# Substitutions in a minibinder against EthD

The target is the ethyl tert-butyl ether degradation protein EthD from Burkholderiaceae: MQLCLFTAAADGGVPAPDVPTLRQAAVDGTGLQQIIVHRAIASATGLDPRISEKSDAPAWVVQWYFDALDALEHAARDGGPIQRALASSLPAPHHAALSTYQVMGVRRYTLAAPAPARDASSRCSYLVTYEGPAQDPHAWLSHYLAHHPPLMRELPGLRELEIYTRVDSATSLPFTRSDAMQRNKVVFDDPAALAVALASPIRDAMRRDFNALPPFAGGTPHCAMHSTYCNLLAQ

The starting binder has 73 residues: MKFLKYSSNLSEEELERNVDYYVEYFKREIRERSGDDSDLSEEDERLVRKLLRIYLRRGNKSLLYYAYYLFVY

Predicted complex (target, then binder):
Amino acid sequence: MQLCLFTAAADGGVPAPDVPTLRQAAVDGTGLQQIIVHRAIASATGLDPRISEKSDAPAWVVQWYFDALDALEHAARDGGPIQRALASSLPAPHHAALSTYQVMGVRRYTLAAPAPARDASSRCSYLVTYEGPAQDPHAWLSHYLAHHPPLMRELPGLRELEIYTRVDSATSLPFTRSDAMQRNKVVFDDPAALAVALASPIRDAMRRDFNALPPFAGGTPHCAMHSTYCNLLAQ
Amino acid sequence: MKFLKYSSNLSEEELERNVDYYVEYFKREIRERSGDDSDLSEEDERLVRKLLRIYLRRGNKSLLYYAYYLFVY
Repeated sequence: MQLCLFTAAADGGVPAPDVPTLRQAAVDGTGLQQIIVHRAIASATGLDPRISEKSDAPAWVVQWYFDALDALEHAARDGGPIQRALASSLPAPHHAALSTYQVMGVRRYTLAAPAPARDASSRCSYLVTYEGPAQDPHAWLSHYLAHHPPLMRELPGLRELEIYTRVDSATSLPFTRSDAMQRNKVVFDDPAALAVALASPIRDAMRRDFNALPPFAGGTPHCAMHSTYCNLLAQ
Repeated sequence: MKFLKYSSNLSEEELERNVDYYVEYFKREIRERSGDDSDLSEEDERLVRKLLRIYLRRGNKSLLYYAYYLFVY
């Protein structure tokens, strides 16, 4: 079992938290396994007018990985270590109101491509959110899981593939709860590798599968990110 | 799938009986999806049972669905 807490800032004026600060503030025996800090790629926010017109993308996202729901709920309580770790990056109450969180279950796919070197701490991620709702949530998710990940696994240069589904929790962070029906992440070595993958022929099949999804509402924001990894299990 | 009673106060016998129901439901769904005698590995069955015990004690249906989609699909 693996769970992920997503914490995000919607406003580009809020600086991303740095990994050393997060590691030092959050780590005290909490069952936290990994932290990933994602920062929006500037070319995605300033160089494409269509992406500018979709400026509801978060400026940064932090993923907090846990192996137990109780550990996550304890860490993500009001006044808890997650809130304290983010405090320097959320200096004003109005920035907390613009911040979101969501707890999700992780499905990590095993890939045939060689793994990156274990001390590689920087990657490029493509974060996708399906806001929902779907007309039939179970039919939608069943179709997605049967058809889309097999195509995503064919993306050239793919290093990681994760699918996230809702998990209800007793968390009480002083942020807005997000209720996305599904999230996913594809990871590449750098922005150039992401660009090659996004231009690859498999994208035609992925678009056809997207158009065949059962009826759903809400947006599907796609966010290119610089990602910094902090593996806490090395302690 | 029918939704069995959940409670923090289930007896261990009732808990394991209800866990067994969901495990057999998952195994049937795997076979129907695959079209063969595919089944949960011993390791995967241990994880499914752990998730189902948490669900049955807390009533957190999202854990039941997370387990279902993780292992059936």

The site spans the target's helical residues L69, D70, E73 and H138 to A146, strand residues including Q2 and G105 to R107, and loop residues including V167 and D168. The binder meets it mainly through helix 3, with help from helix 2 and adjoining loops. All structures and changes in binding here are predicted, not measured.

Each mutant is compared with the parent sequence, the best design so far. Substitutions are always in the binder, and target residues are labelled as such.

## 1. L47A + Y73F

Relative to the parent sequence, L47A + Y73F makes a better predicted binder. In helix 2, position 47 loses a faint contact with target M1. At the C terminus, F73 gives up tyrosine's hydrogen bond to target S142, keeps its backbone bond to target R107, and adds target A146 to its contacts with S142 and L145. A nonpolar ring plausibly suits this patch, though neither substitution is isolated. Both carry forward.

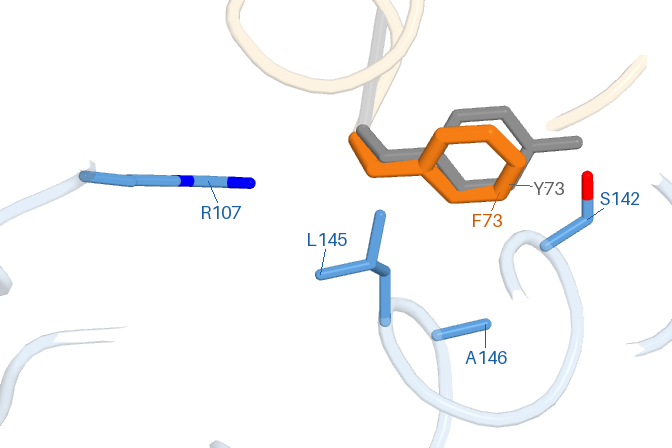
Y73F with target R107, S142, L145 and A146, showing the old side chain in gray, the new in orange and the target's residues in blue. Throughout, dashed lines are the polar contacts of just the one model drawn; some don't hold up in repeat predictions, and the text doesn't count them.

## 2. R33Y + Y68N

Calculations indicate that R33Y + Y68N disfavors complex formation. Position 33 in helix 1 stops grazing target A146, while N68 in helix 3 begins to brush target H138. Binder Y69 gains contacts with target H138 and T165, so the contacts do not explain the decline. The parent stays.

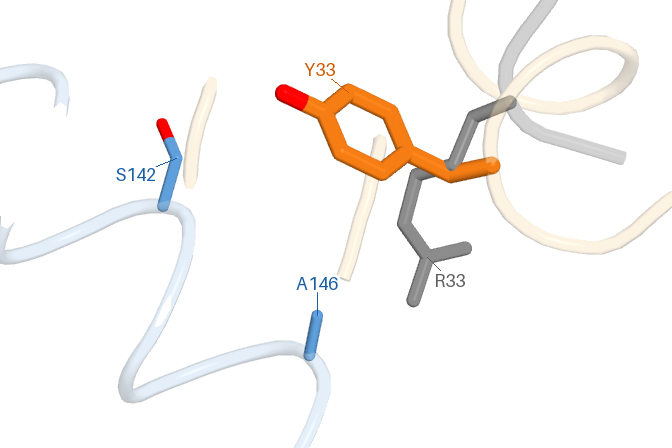
R33Y with target S142 and A146.

## 3. R58V + Y69F

When R58V + Y69F is modeled, the complex is greatly destabilized, with no reliable placement of the binder. Valine cannot make R58's salt bridge from helix 2 to target E73. Phenylalanine lacks the hydroxyl that lets Y69, in helix 3, hydrogen-bond to target H138. Either loss could be responsible, and both substitutions are dropped.

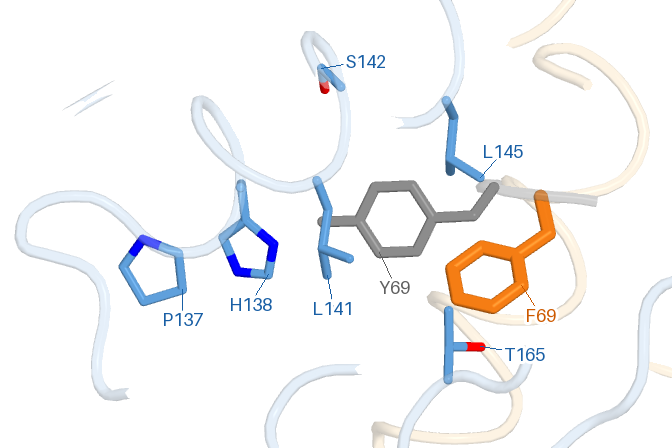
Y69F overlaid on the parent's pose, with target H138, L141 and L145.

## 4. N60F + L63I

In predicted binding, N60F + L63I is a large step backward, leaving the docking uncertain. In the parent, loop residue N60 hydrogen-bonds to the backbone of target D168, and L63 rests against target L69 and V167. Phenylalanine removes a polar side chain, and β-branched isoleucine may fit helix 3 poorly. Neither is kept.

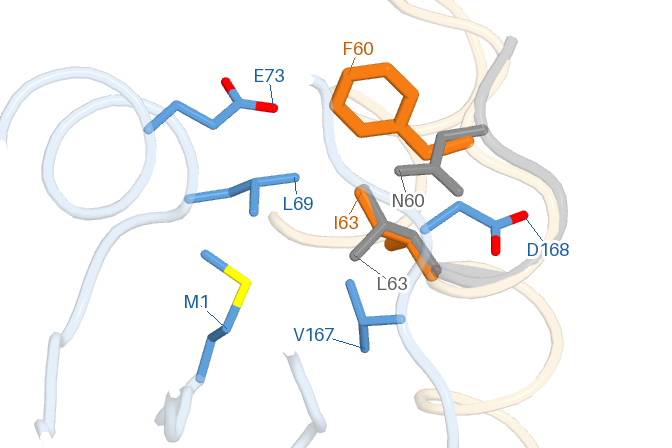
N60F + L63I overlaid on the parent's pose, with target L69, V167 and D168.

## 5. R58K + S62N

The R58K + S62N mutant is predicted to bind far less strongly, and its position is unresolved. Lysine keeps the charge but may not reproduce arginine's pairing with target E73. Asparagine may disturb the hydrogen bond from S62, in helix 3, to the backbone of target D168. The parent stays.

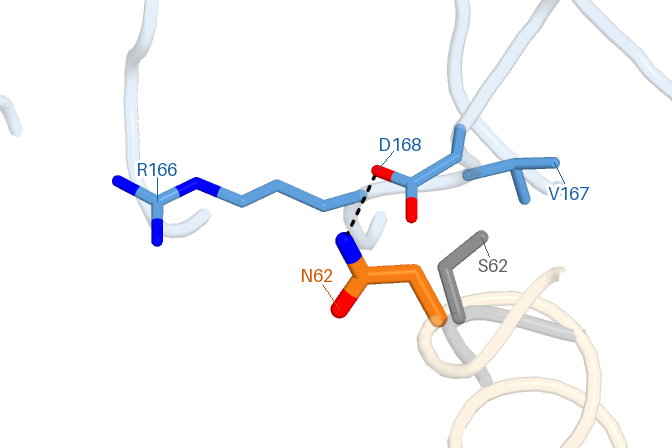
S62N with target R166, V167 and D168.

## 6. S62P + L63Q + Y66F

The S62P + L63Q + Y66F mutant shows greatly reduced predicted binding, without a dependable pose. Proline can distort helix 3, glutamine puts a polar group against target L69 and V167, and phenylalanine cannot keep Y66's hydrogen bonds to the backbone of target Q2 and V106. Their effects cannot be separated, and the mutant is dropped.

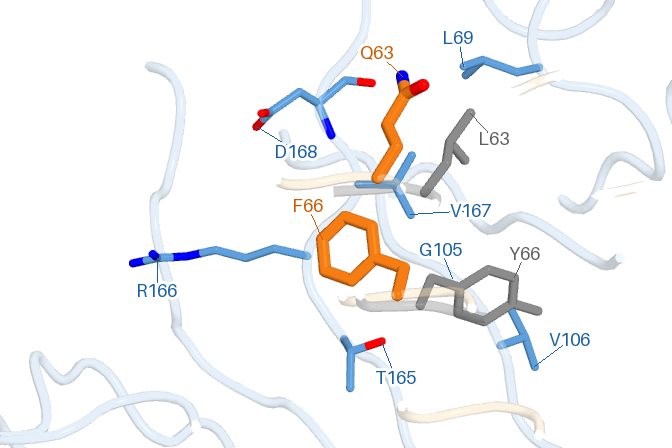
Y66F + L63Q overlaid on the parent's pose, with target L69, G105, V106 and V167.

## 7. R58Y + L70W

R58Y + L70W makes a much poorer predicted binder, with no convincing docked arrangement. Tyrosine removes the positive charge facing target E73, while tryptophan may be too bulky where L70, in helix 3, lies against target R107. The parent stays.

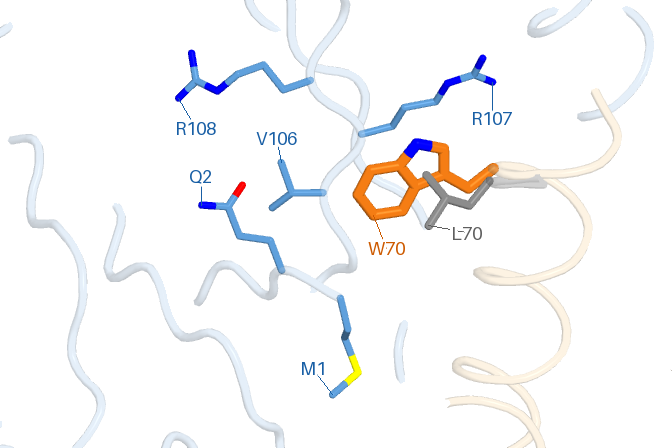
L70W overlaid on the parent's pose, with target V106, R107 and R108.

## 8. I30K + Y66F

Calculations indicate that I30K + Y66F favors complex formation. Position 30 in helix 1 has no lasting target contact before or after. F66 stays against target G105 and V106 but loses tyrosine's hydrogen bonds and its contacts with target M1 and V167. Binder A47 and K50 now meet target M1.

The hydroxyl at 66 therefore looks dispensable, which points toward S62P or L63Q as the problem in mutant 6. The source of the gain is unclear, and both substitutions carry forward.

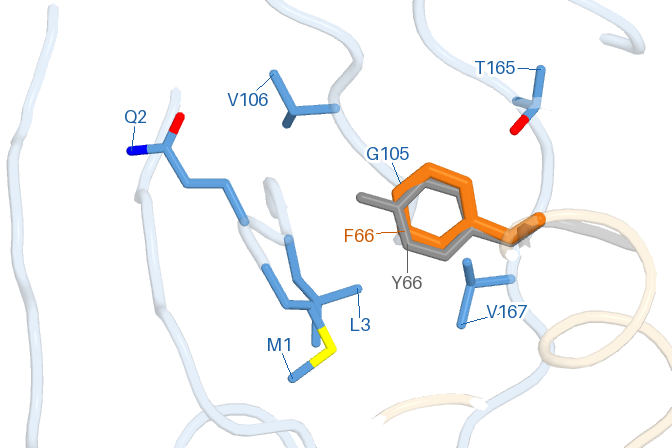
Y66F with target Q2, G105, V106 and V167.

## 9. R33G + A47G

When R33G + A47G is modeled, the complex is strongly destabilized and its geometry becomes uncertain. In the parent, R33 only grazes target S142, and A47 touches target M1. These contacts seem too modest to explain the loss, but glycine may weaken helices 1 and 2. Neither substitution is kept.

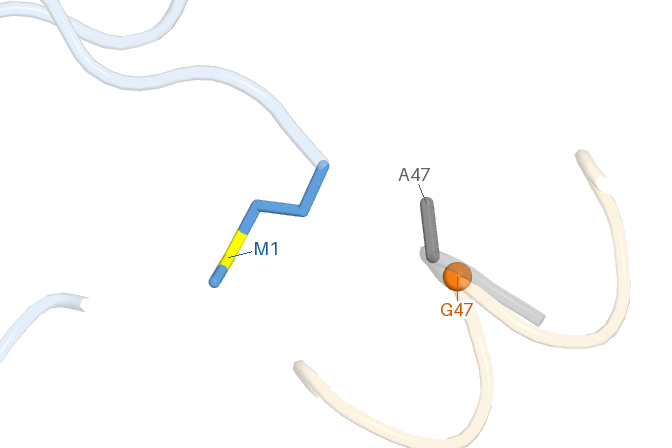
A47G overlaid on the parent's pose, with target M1.

## 10. Y6P + A47V

In predicted binding, Y6P + A47V is neither a clear gain nor a loss. Loop position 6 stays off the target. V47 meets target Q2 instead of M1, and binder K50 and L51 also leave that methionine, suggesting that these contacts matter little. The parent stays.

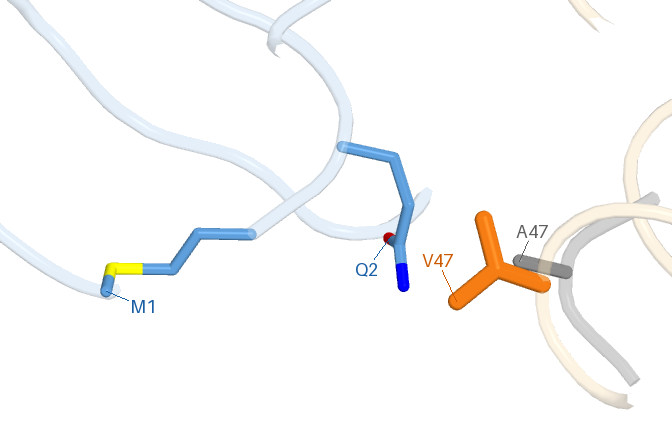
A47V with target M1 and Q2.

## 11. R33H + A47E + F66L

The R33H + A47E + F66L mutant is expected to bind less strongly. H33 loses the faint contact with target S142. E47 adds a hydrogen bond to the backbone of target M1, while binder K50 leaves that residue. L66 keeps target G105 but loses V106, perhaps because leucine covers the strand less well than a flat ring. The mutant is dropped.

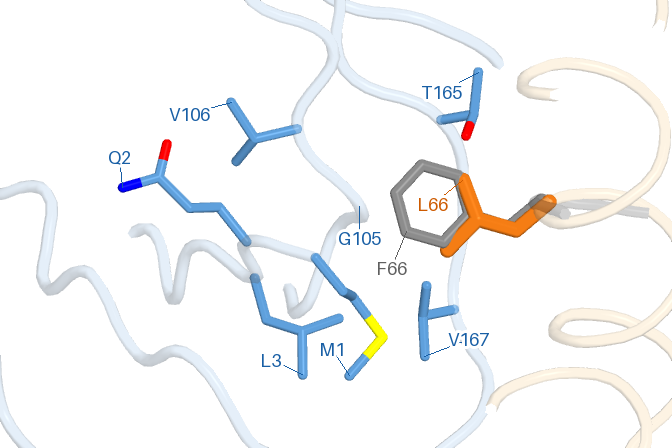
F66L with target G105 and V106.

## 12. S62H + F73Y

The S62H + F73Y mutant shows essentially unchanged predicted binding. H62 loses serine's bond to the backbone of target D168 but spreads across target R166, V167 and D168. Y73 regains the hydrogen bond to target S142, and binder N60 gains one to the backbone of target V167. Both substitutions appear tolerated, unless their effects cancel. The parent stays.

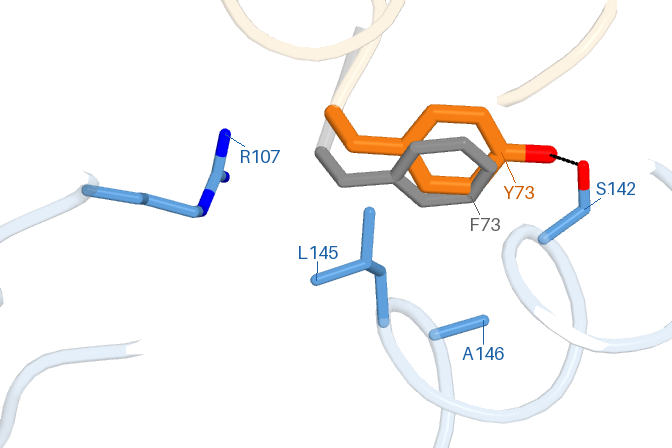
F73Y with target R107, S142, L145 and A146.

## 13. L51M + R58A + Y65D

L51M + R58A + Y65D makes a poorer predicted binder. In helix 2, M51 preserves leucine's contact with target M1, though binder A47 and K50 lose theirs. A58 forfeits the salt bridge to target E73, and D65 in helix 3 loses a light contact with target H138. The missing salt bridge is a plausible cause, since every mutant replacing R58 fares worse. None is kept.

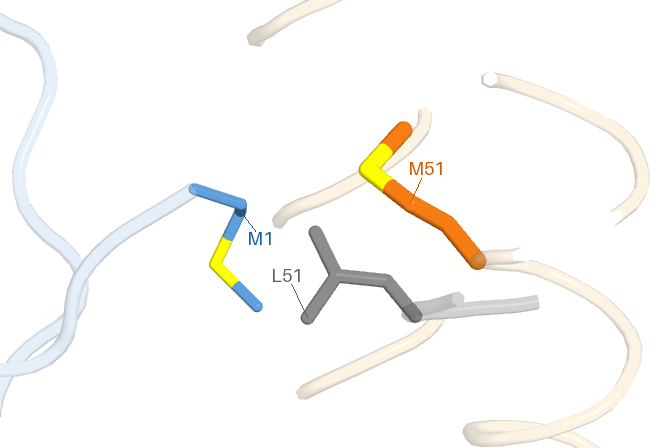
L51M with target M1.

## 14. R33K + S62D + F73L

Calculations indicate that R33K + S62D + F73L strongly disfavors complex formation, giving no trustworthy pose. Lysine is a conservative change at a marginal contact. Aspartate, however, may be repelled by target D168, and leucine removes the ring covering target S142, L145 and A146. The parent stays.

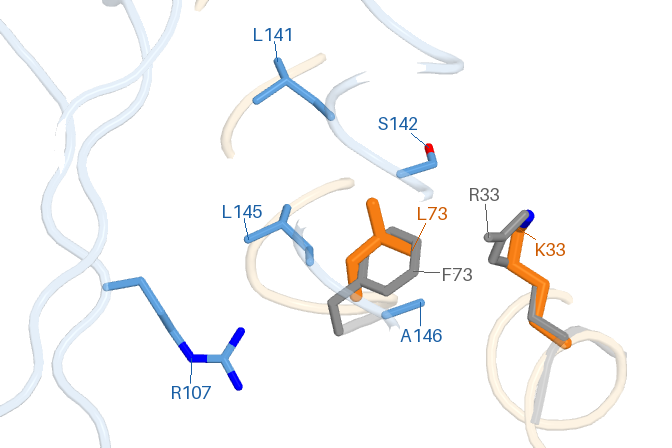
F73L + R33K overlaid on the parent's pose, with target S142, L145 and A146.

## 15. A47S + Y69F + F73V

When A47S + Y69F + F73V is modeled, the complex is severely destabilized and cannot be placed reliably. Serine adds polarity beside target M1. F69 again lacks the hydroxyl for target H138, and valine offers less surface to target L145 and A146. Weakening two neighboring contacts on one target helix may explain the result. All three are dropped.

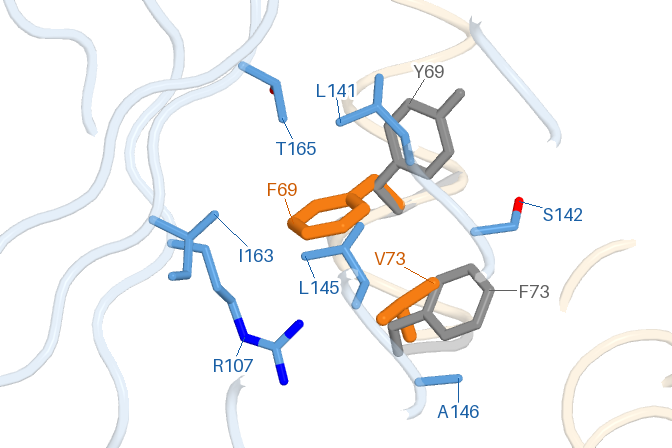
Y69F + F73V overlaid on the parent's pose, with target L141, S142, L145 and A146.

## 16. R33P + F66I + F73I

In predicted binding, R33P + F66I + F73I is a major step backward, with the docking unresolved. Proline may disrupt helix 1. The isoleucines remain nonpolar but replace the rings lying against target G105 and V106 and target L145 and A146, so shape may matter as well as hydrophobicity. The parent stays.

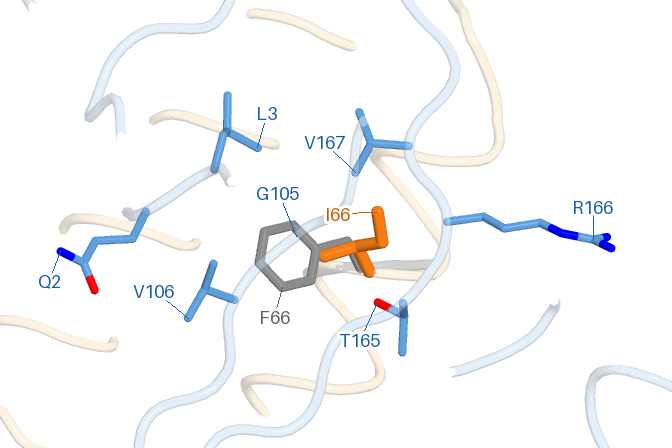
F66I overlaid on the parent's pose, with target G105, V106 and V167.

## 17. F66A + L70E

The F66A + L70E mutant is predicted to bind far less strongly. A66 leaves target G105 and V106, and E70 leaves target R107, forming no salt bridge despite the opposite charges. Both now touch target M1. Binder S62 gains a hydrogen bond to target D168, while N60 loses its own. Helix 3 seems to lose its seat on the strand, and neither substitution is kept.

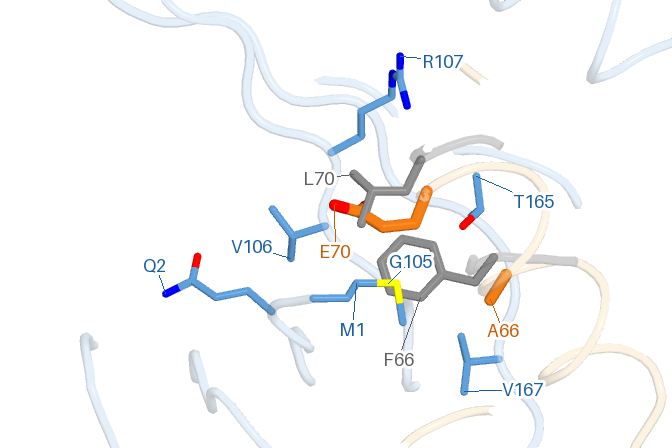
F66A + L70E with target M1, G105, V106 and R107.

## 18. S38A + L40I + I54T

The S38A + L40I + I54T mutant shows improved predicted binding. Loop positions 38 and 40 have no persistent target contact before or after, and T54 in helix 2 loses a glancing one with target L69. Binder R58 gains a salt bridge to target D70, while A47, K50 and L51 leave target M1. A small shift of helix 2 may help, but no single substitution can be credited. All three carry forward.

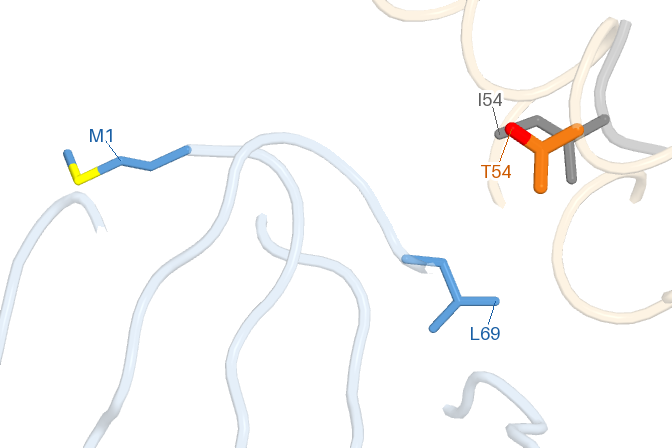
I54T with target M1 and L69.

## What the target wants

Mutant 18 is the best design overall, with a confidently modeled interface and much better predicted binding than the start. It carries I30K + S38A + L40I + L47A + I54T + Y66F + Y73F.

Its sequence is: MKFLKYSSNLSEEELERNVDYYVEYFKREKRERSGDDADISEEDERAVRKLLRTYLRRGNKSLLYFAYYLFVF

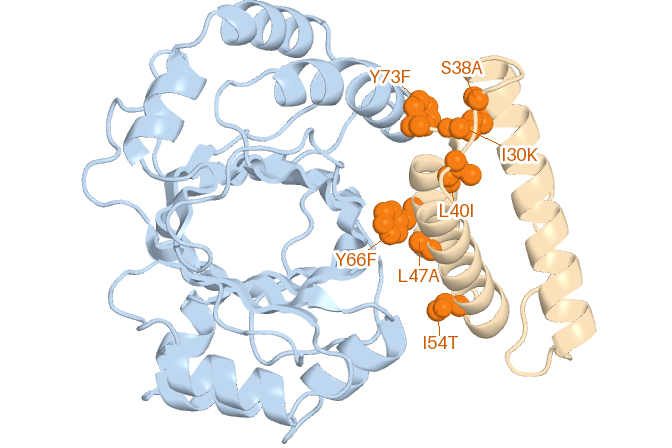
The final complex, with the target pale blue, the binder pale orange and the side chains that differ from the start as orange spheres.

Every mutant combines substitutions, so preferences at single positions are inferences. The predictions favor three aromatic binder residues: F66 against target G105 and V106, Y69 against target L141 and L145 with a hydrogen bond to H138, and phenylalanine or tyrosine at 73 against target S142, L145 and A146. They also favor leucine at 63, beside target L69 and V167, and at 70, beside target R107.

On the polar side, they favor binder R58 facing target D70 and E73, with N60 and S62 bonding to the backbone of target D168, although histidine appears tolerated at 62. The binder's contacts with target M1 seem expendable.

The predictions argue against aliphatic residues at 66 or 73, removing the Y69 hydroxyl, replacing R58, placing aspartate or asparagine at 62, and putting glycine or proline into the helices.